Mutational trials of a 70-residue minibinder against a bacterial restriction endonuclease subunit S

The most distinctive residue of this site is a glutamate on a strand near the start of the target chain, the only acidic side chain in a surface otherwise dominated by hydrophobic and aromatic groups. The target is a restriction endonuclease subunit S from Bacteria, possibly one domain of it. The structures are computed, and every effect on binding is a score that a structure prediction model gives the interface; nothing here is measured.

Target sequence: MKFKEYLLKDIATITMGQSPKSQFYNEDGKGIEFLQGVRTFGEDFPYFDTYTTKYNRLAHKNSILFSVRAPVGRVNWATKNIAIGRGVASISVKDMVYDRYVYYFFKKMGSFYDKKGECKIFCVNF
Starting binder: MSEEEELEAAQKEAEAAFKALIEGLRESDDDEDQKKALEAFLEAGFRLVVDDDGSEFGFRTKNGIVIIRR

Folding the sequences together gives this model.
Amino acid sequence: MKFKEYLLKDIATITMGQSPKSQFYNEDGKGIEFLQGVRTFGEDFPYFDTYTTKYNRLAHKNSILFSVRAPVGRVNWATKNIAIGRGVASISVKDMVYDRYVYYFFKKMGSFYDKKGECKIFCVNF
Amino acid sequence: MSEEEELEAAQKEAEAAFKALIEGLRESDDDEDQKKALEAFLEAGFRLVVDDDGSEFGFRTKNGIVIIRR
Repeated sequence: MKFKEYLLKDIATITMGQSPKSQFYNEDGKGIEFLQGVRTFGEDFPYFDTYTTKYNRLAHKNSILFSVRAPVGRVNWATKNIAIGRGVASISVKDMVYDRYVYYFFKKMGSFYDKKGECKIFCVNF
Repeated sequence: MSEEEELEAAQKEAEAAFKALIEGLRESDDDEDQKKALEAFLEAGFRLVVDDDGSEFGFRTKNGIVIIRR
């Protein structure tokens, strides 16, 4: 069996969210979509009801959204460039071919945490 | 150590690292502390492994490989 291997630290970059001032928020679609936390995470894809006309931190399209506020550890896929607030971090993967694999890694790790190690010897999923 | 034991050890290693990440993120709301916790998790030595045709992928730990399929 032959595998190519990539250290996570070498292919992933973390951006911590930083909320813009609330005066720039709106629900009218002005500016860019804004995620403050997990409230609008879906199973894999967020929905948006808040926007901001100014922002400090951005999750790029195809990065991994990671909740750093309660509940900590939830992940979603950034379907577009998204302004991110204090409750969200972004994990960007350098090689776009492998970004989905890193997403499933974090999602699977969350599943292990919830299930307390129910995985079998050949831990194949999906 | 058998293959079963290696896989089980790799899973426990990964679970422990993730648990430490979650606990570290809960201990502080400071951006730099939380970034360090995320970076420490990435530096735990996990490696993305992908076979030649991309049909299988997994993550290597010190104790073995946890294979994750689509």

That glutamate is the target's Glu5, and in the starting design two binder arginines, Arg47 and Arg60, form salt bridges with it. Around them, the binder's first strand pairs with the target strand through backbone hydrogen bonds to Lys4, Tyr6 and Leu8. Binder helix 1 lies against the target's Met109, Gly110 and Tyr113, and helix 2 covers Ala12, Ile14 and Phe105. The starting design is the first incumbent, and each trial modifies whichever design is the incumbent at that point.

Trial 1. The mutation is glutamine 11 to arginine, on binder helix 1, where Gln11 packs on the target's Cys119. Predicted affinity is essentially unchanged, and the incumbent stays. Arg11 finds no settled contact with the target. The likely reason for so small an effect is that Gln11 contributes only one contact to begin with.

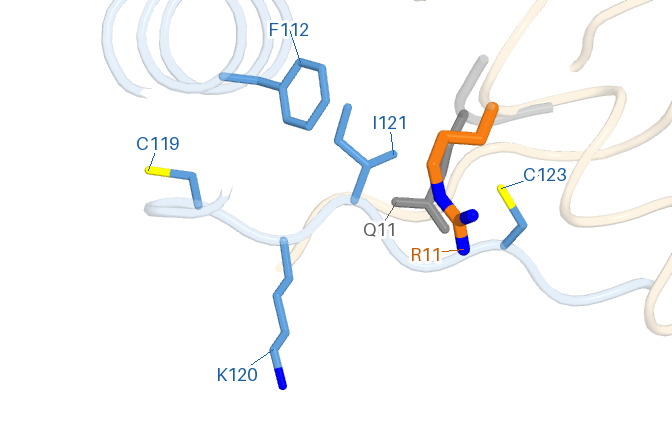
Close-up of glutamine 11 to arginine, with the old side chain in gray, the new one in orange and the target's residues, among them Cys119, Lys120 and Ile121, in blue. Here and below, any dashes link polar atoms that lie close in one sampled model; the description keeps to bonds found in a majority of the models.

Trial 2. Two mutations are made together: lysine 19 to tryptophan on helix 1, where Lys19 packs on the target's Tyr113, and glycine 45 to isoleucine in the loop after helix 2, where Gly45 only grazes Leu7. The pair is predicted to destabilize the complex by a large margin, and it is not carried forward. Trp19 makes no lasting contact, Ile45 merely brushes Phe105 and Phe106, and the binder's Phe18 loses its packing on Tyr113. Two bulky side chains probably fit poorly here, but the trial cannot say which does the harm.

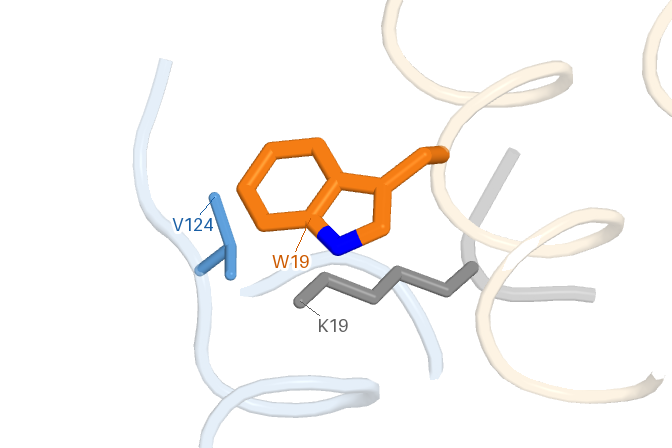
Close-up of lysine 19 to tryptophan, with the old binder laid onto the new pose and the target's Val124 drawn.

Trial 3. Phenylalanine 59 to leucine is a mutation on binder strand 2, where Phe59 packs on the target's Leu8 and Phe105. The modelled interface neither improves nor deteriorates appreciably, so the incumbent is kept. Leu59 rests on the same two residues, which suggests that this patch needs a hydrophobic side chain more than an aromatic ring.

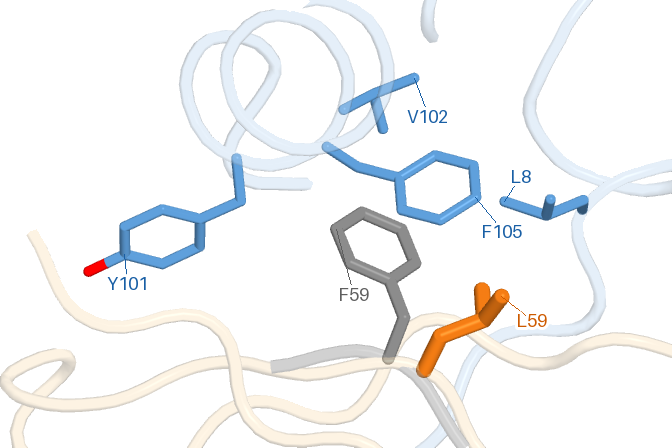
Close-up of phenylalanine 59 to leucine, with the target's Leu8, Tyr101, Val102 and Phe105.

Trial 4. Phenylalanine 18 to alanine is combined with aspartate 31 to tryptophan. Phe18, on helix 1, packs on the target's Met109, Gly110 and Tyr113; Asp31, at the start of helix 2, lies at the fringe of Met16, Gly17 and Arg86. The double mutant comes out far behind in the prediction and is dropped. Ala18 keeps only Met109, while Trp31 gains packing on Met16. The lost aromatic surface at position 18 is a plausible cause, though the loss of negative charge near Arg86 could also contribute.

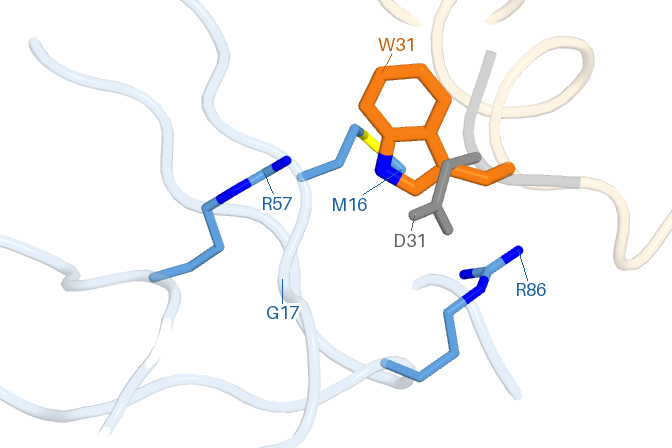
Close-up of aspartate 31 to tryptophan, with the target's Met16, Gly17, Arg57 and Arg86.

Trial 5. On helix 2, leucine 38 to methionine alters a residue that packs on the target's Ile14, Met16 and Phe66. Predicted affinity holds level, and Leu38 remains in the incumbent. Met38 keeps all three contacts and reaches Ala89 and Ile91 as well. The extra reach brings no visible gain, so one flexible hydrophobic side chain seems to serve about as well as the other.

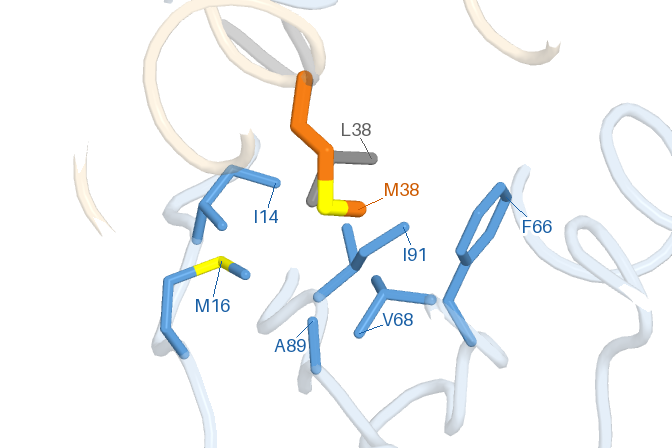
Close-up of leucine 38 to methionine, with the target's Ile14, Met16, Phe66, Val68, Ala89 and Ile91.

Trial 6. Glutamate 15 to aspartate, on helix 1, accompanies arginine 69 to glutamate near the binder's C-terminus. Glu15 lies close to the target's Phe112 and Lys116, and Arg69 skims Asn125 and Phe126; neither is firmly engaged. The pair is expected to leave affinity about where it was, and the incumbent stands. The Asp15 side chain hydrogen-bonds to the backbone of Cys119, whereas Glu69 has only marginal contact with Cys123 and Asn125. Both positions look peripheral, although opposing effects could also cancel.

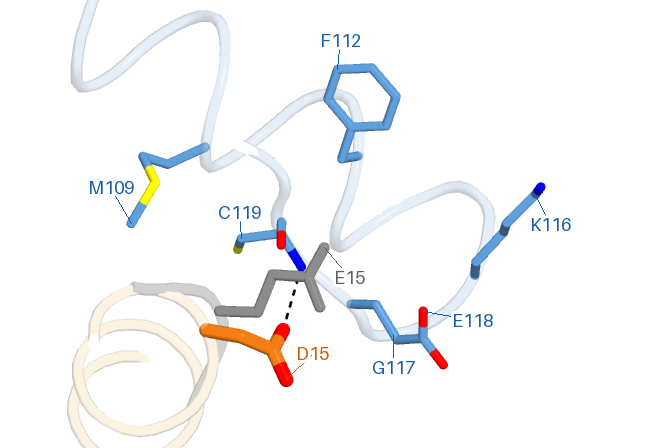
Close-up of glutamate 15 to aspartate, with the target's Met109, Phe112, Lys116 and Cys119 among the residues drawn.

Trial 7. Leucine 42 to isoleucine falls on helix 2, where Leu42 packs on the target's Leu8, Lys9, Ala12 and Ile14. The prediction shows no meaningful difference, and the mutation is not adopted. Ile42 retains all four contacts and adds a backbone hydrogen bond with Lys9. The two side chains are equal in size and similarly hydrophobic, which probably explains the tie.

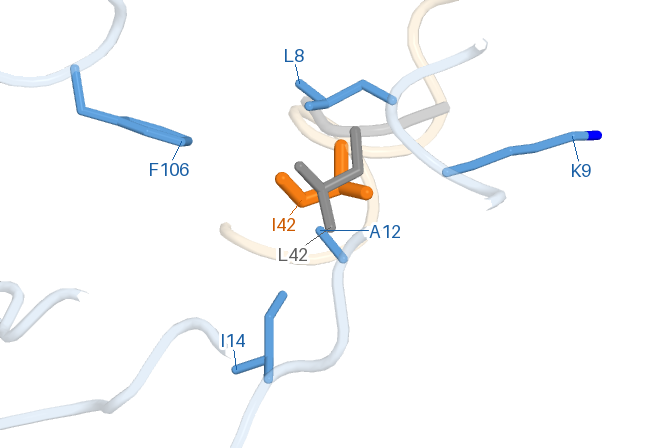
Close-up of leucine 42 to isoleucine, with the target's Leu8, Lys9, Ala12, Ile14 and Phe106.

Trial 8. Isoleucine 65 to phenylalanine is a mutation on binder strand 3, at a residue with no settled contact with the target. The modelled interface improves, and the mutant becomes the new incumbent. Phe65 still does not touch the target in any lasting way. Nearby, the binder's Asp52 gains backbone pairing with Lys2, but that pairing also appears in trials 3, 5 and 6 without any benefit. The contacts therefore do not explain the gain.

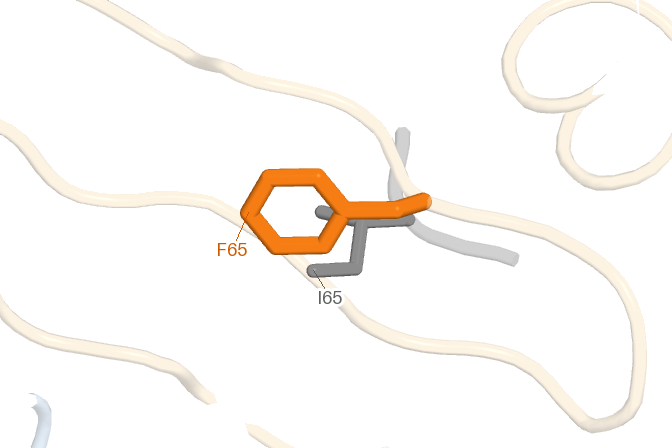
Close-up of isoleucine 65 to phenylalanine, where no target residue is close enough to be drawn.

Trial 9. With Phe65 in place, arginine 47 to lysine tests strand 1, where Arg47 forms a salt bridge with the target's Glu5 and packs on Tyr6 and Leu7. Predicted affinity barely moves, and Arg47 stays. Lys47 preserves the salt bridge and the packing, which suggests that positive charge matters more here than the particular side chain carrying it.

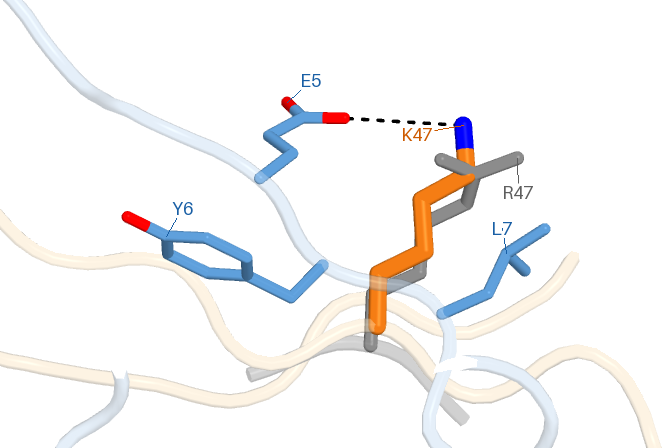
Close-up of arginine 47 to lysine, with the target's Glu5, Tyr6 and Leu7.

Trial 10. Valine 49 to alanine trims another strand 1 residue, one that packs on the target's Phe3 and Glu5. The variant ranks level with the incumbent in the prediction and is not carried forward. Ala49 keeps Phe3 but gives up Glu5, and the binder's Phe65 now packs on Phe3. That new contact may offset the lost bulk.

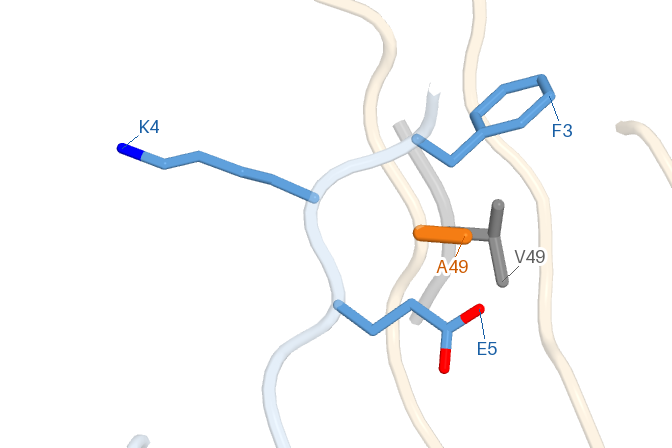
Close-up of valine 49 to alanine, with the target's Phe3, Lys4 and Glu5.

Trial 11. Leucine 42 to alanine returns to helix 2, where Leu42 packs on the target's Lys9, Ala12 and Ile14 and shares a backbone hydrogen bond with Lys9. The mutation is expected to reduce affinity severely, and Leu42 is retained. Ala42 touches Leu8 and Lys9 but no longer Ala12 or Ile14, and the backbone pairing between the binder's Phe46 and Leu8 disappears. Since isoleucine is tolerated here, the likely fault is lost hydrophobic volume.

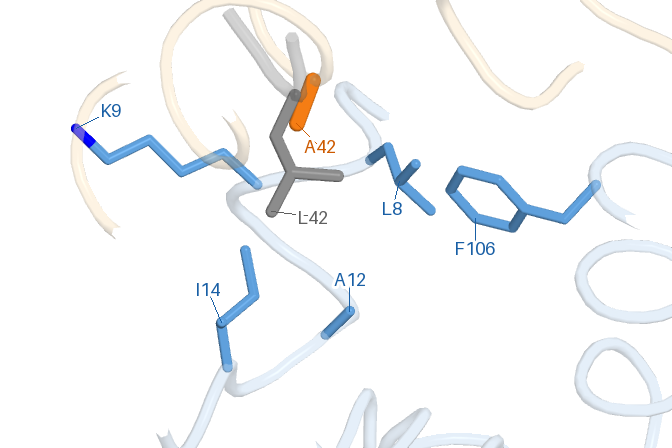
Close-up of leucine 42 to alanine, with the target's Leu8, Lys9, Ala12, Ile14 and Phe106.

Trial 12. Phenylalanine 18 to glutamine is paired with glutamine 34 to tyrosine. Phe18 packs on the target's Phe66, Met109, Gly110 and Tyr113; on helix 2, the Gln34 side chain hydrogen-bonds to the backbone of Val68. The outcome is a steep fall in predicted affinity, and neither mutation is kept. The model gives no reliable placement for this variant, so its new contacts cannot be read. Putting a polar group in a hydrophobic, aromatic pocket is a probable liability, but the two changes are not separated.

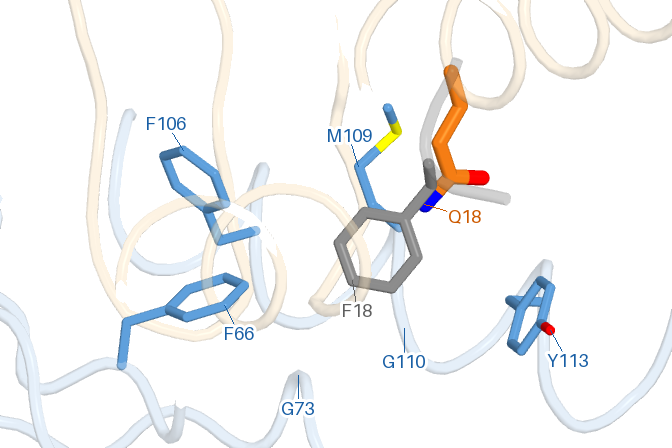
Close-up of phenylalanine 18 to glutamine, with the variant laid onto the earlier design's pose and the target's Phe66, Gly73, Met109 and Tyr113 among the residues drawn.

Trial 13. Phenylalanine 18 to tyrosine is joined by aspartate 51 to serine. Phe18 has the contacts just described, and Asp51, on strand 1, packs on the target's Phe3. The double mutant is predicted to stabilize the complex and becomes the incumbent. Tyr18 still packs on Met109, Gly110 and Tyr113, and its side chain hydrogen-bonds to the backbone of Gly73; Ser51 packs on Met1 as well as Phe3. An aromatic ring with a polar group plausibly suits position 18, yet the share owed to Ser51 is unknown.

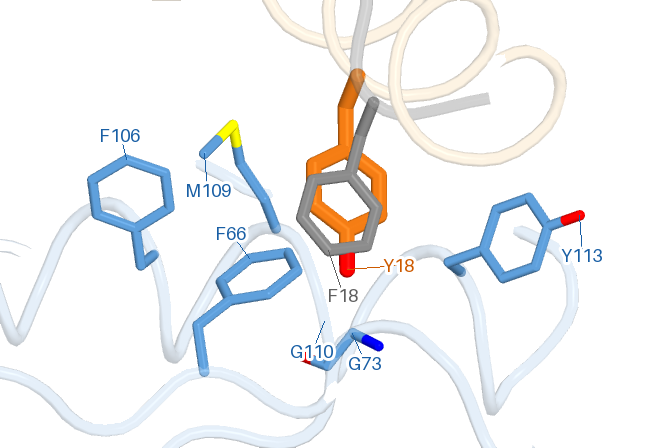
Close-up of phenylalanine 18 to tyrosine, with the target's Phe66, Gly73, Met109, Gly110 and Tyr113 among the residues drawn.

Trial 14. Arginine 60 to lysine, on strand 2, is tried with arginine 70 to glutamate at the C-terminus. Arg60 forms a salt bridge with the target's Glu5, and Arg70 packs on Phe126. The modelled interface deteriorates, and the incumbent survives. Lys60 maintains the salt bridge, whereas Glu70 leaves Phe126 and comes only marginally near Tyr104. The loss at position 70 is the more visible change, but the trial does not isolate it.

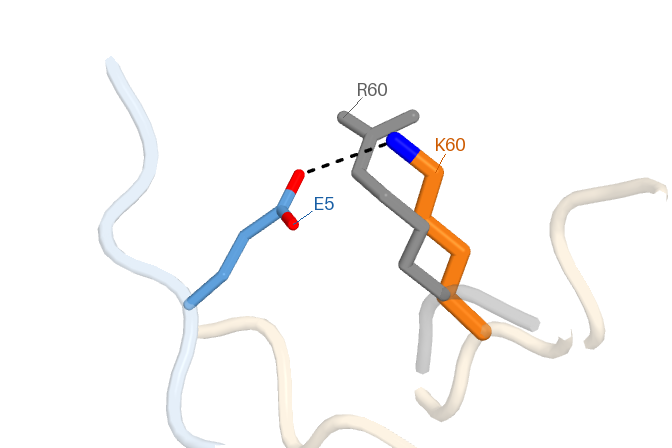
Close-up of arginine 60 to lysine, with the target's Glu5.

Trial 15. Glutamine 34 to histidine acts on helix 2, where the Gln34 side chain hydrogen-bonds to the backbone of Val68 and to Arg69. The mutant falls behind in the prediction, and glutamine is kept. His34 has only glancing contact with Met16, Val68 and Arg69, and both hydrogen bonds are gone. Their loss is the likely reason, although Gln11 also loses its hydrogen bonds to the target in this model.

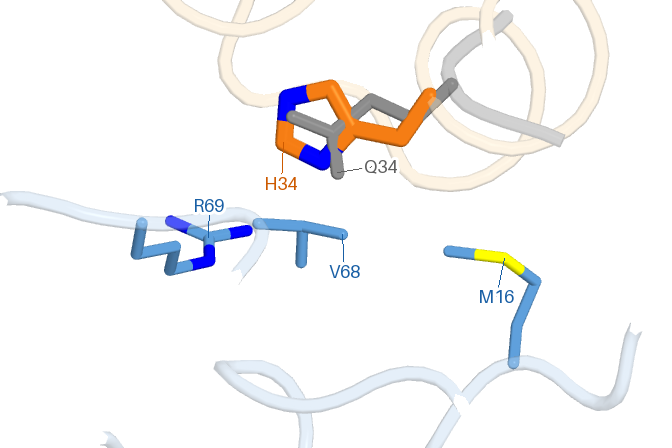
Close-up of glutamine 34 to histidine, with the target's Met16, Val68 and Arg69.

Trial 16. Phenylalanine 59 to isoleucine revisits strand 2, where Phe59 now packs on the target's Phe105 and Phe122. It is a draw in predicted affinity, and the incumbent is unchanged. Ile59 packs on the same pair. As with leucine, hydrophobic character appears sufficient.

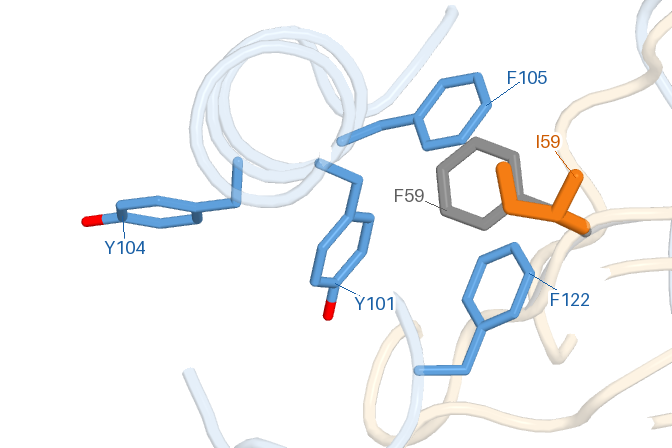
Close-up of phenylalanine 59 to isoleucine, with the target's Tyr101, Tyr104, Phe105 and Phe122.

Trial 17. Glutamine 11 to arginine and arginine 47 to lysine are now combined. In this incumbent Gln11 packs on the target's Lys120 and Ile121, and its side chain hydrogen-bonds to the backbone of Ile121 and Phe122; Arg47 again pairs with Glu5. The combination is predicted to destabilize the complex, and it is rejected. Lys47 keeps its salt bridge, but Arg11 only skims Phe122. The lost hydrogen bonds at position 11 are the likelier cause, since they were absent when the same mutation proved neutral in trial 1.

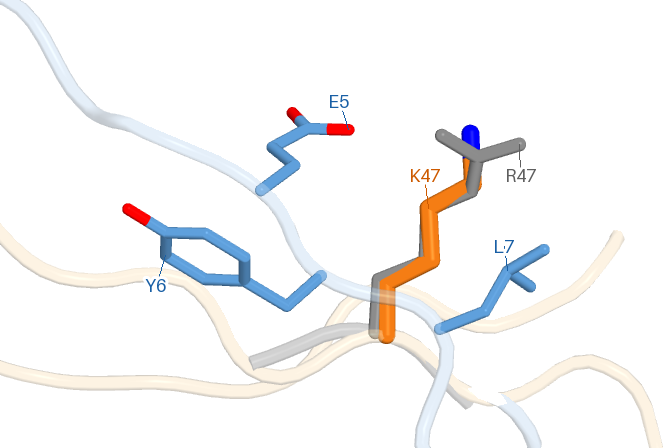
Close-up of arginine 47 to lysine, with the target's Glu5, Tyr6 and Leu7.

The best design overall is therefore the incumbent from trial 13, which carries phenylalanine at 65, tyrosine at 18 and serine at 51. Its predicted affinity is far above that of the starting design.

Final binder: MSEEEELEAAQKEAEAAYKALIEGLRESDDDEDQKKALEAFLEAGFRLVVSDDGSEFGFRTKNGFVIIRR

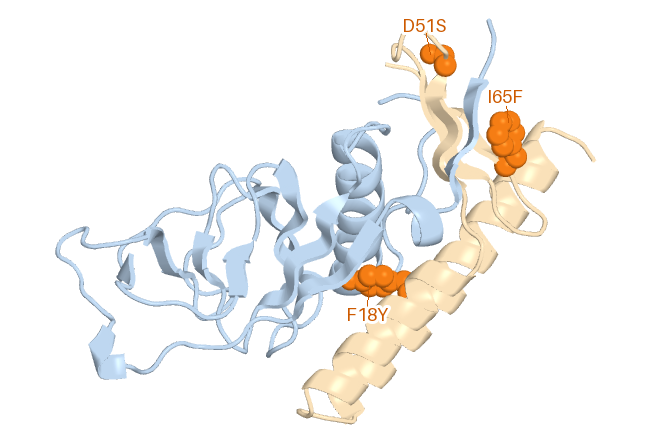
The whole final complex, with the target in pale blue, the binder in pale orange and the side chains that differ from the start as orange spheres.

What this target wants from a binder, as far as the predictions go, is hydrophobic bulk on helix 2, an aromatic residue on helix 1 and positive charge opposite Glu5. Position 42 favors leucine or isoleucine against Ala12 and Ile14, and alanine is to be avoided. Position 18 favors an aromatic side chain near Met109 and Tyr113, with tyrosine in the best design; alanine and glutamine both appear in variants that fare far worse, though always beside a second mutation. Position 34 favors glutamine, whose side chain hydrogen-bonds to Val68 and Arg69, over histidine. Arginine or lysine at 47 can hold Glu5, and both also form that salt bridge at 60, where lysine was tried only alongside another change. Positions 38 and 59 accept different hydrophobic side chains. Glutamine at 11 seems worth keeping once it bonds to the loop at Ile121 and Phe122. Phenylalanine at 65 helps for reasons the contacts do not reveal, and the value of serine at 51 remains unseparated from that of tyrosine 18. The predictions also advise caution with bulky replacements at 19, 31 and 45, and with negative charge at 70, although none of these was tested alone.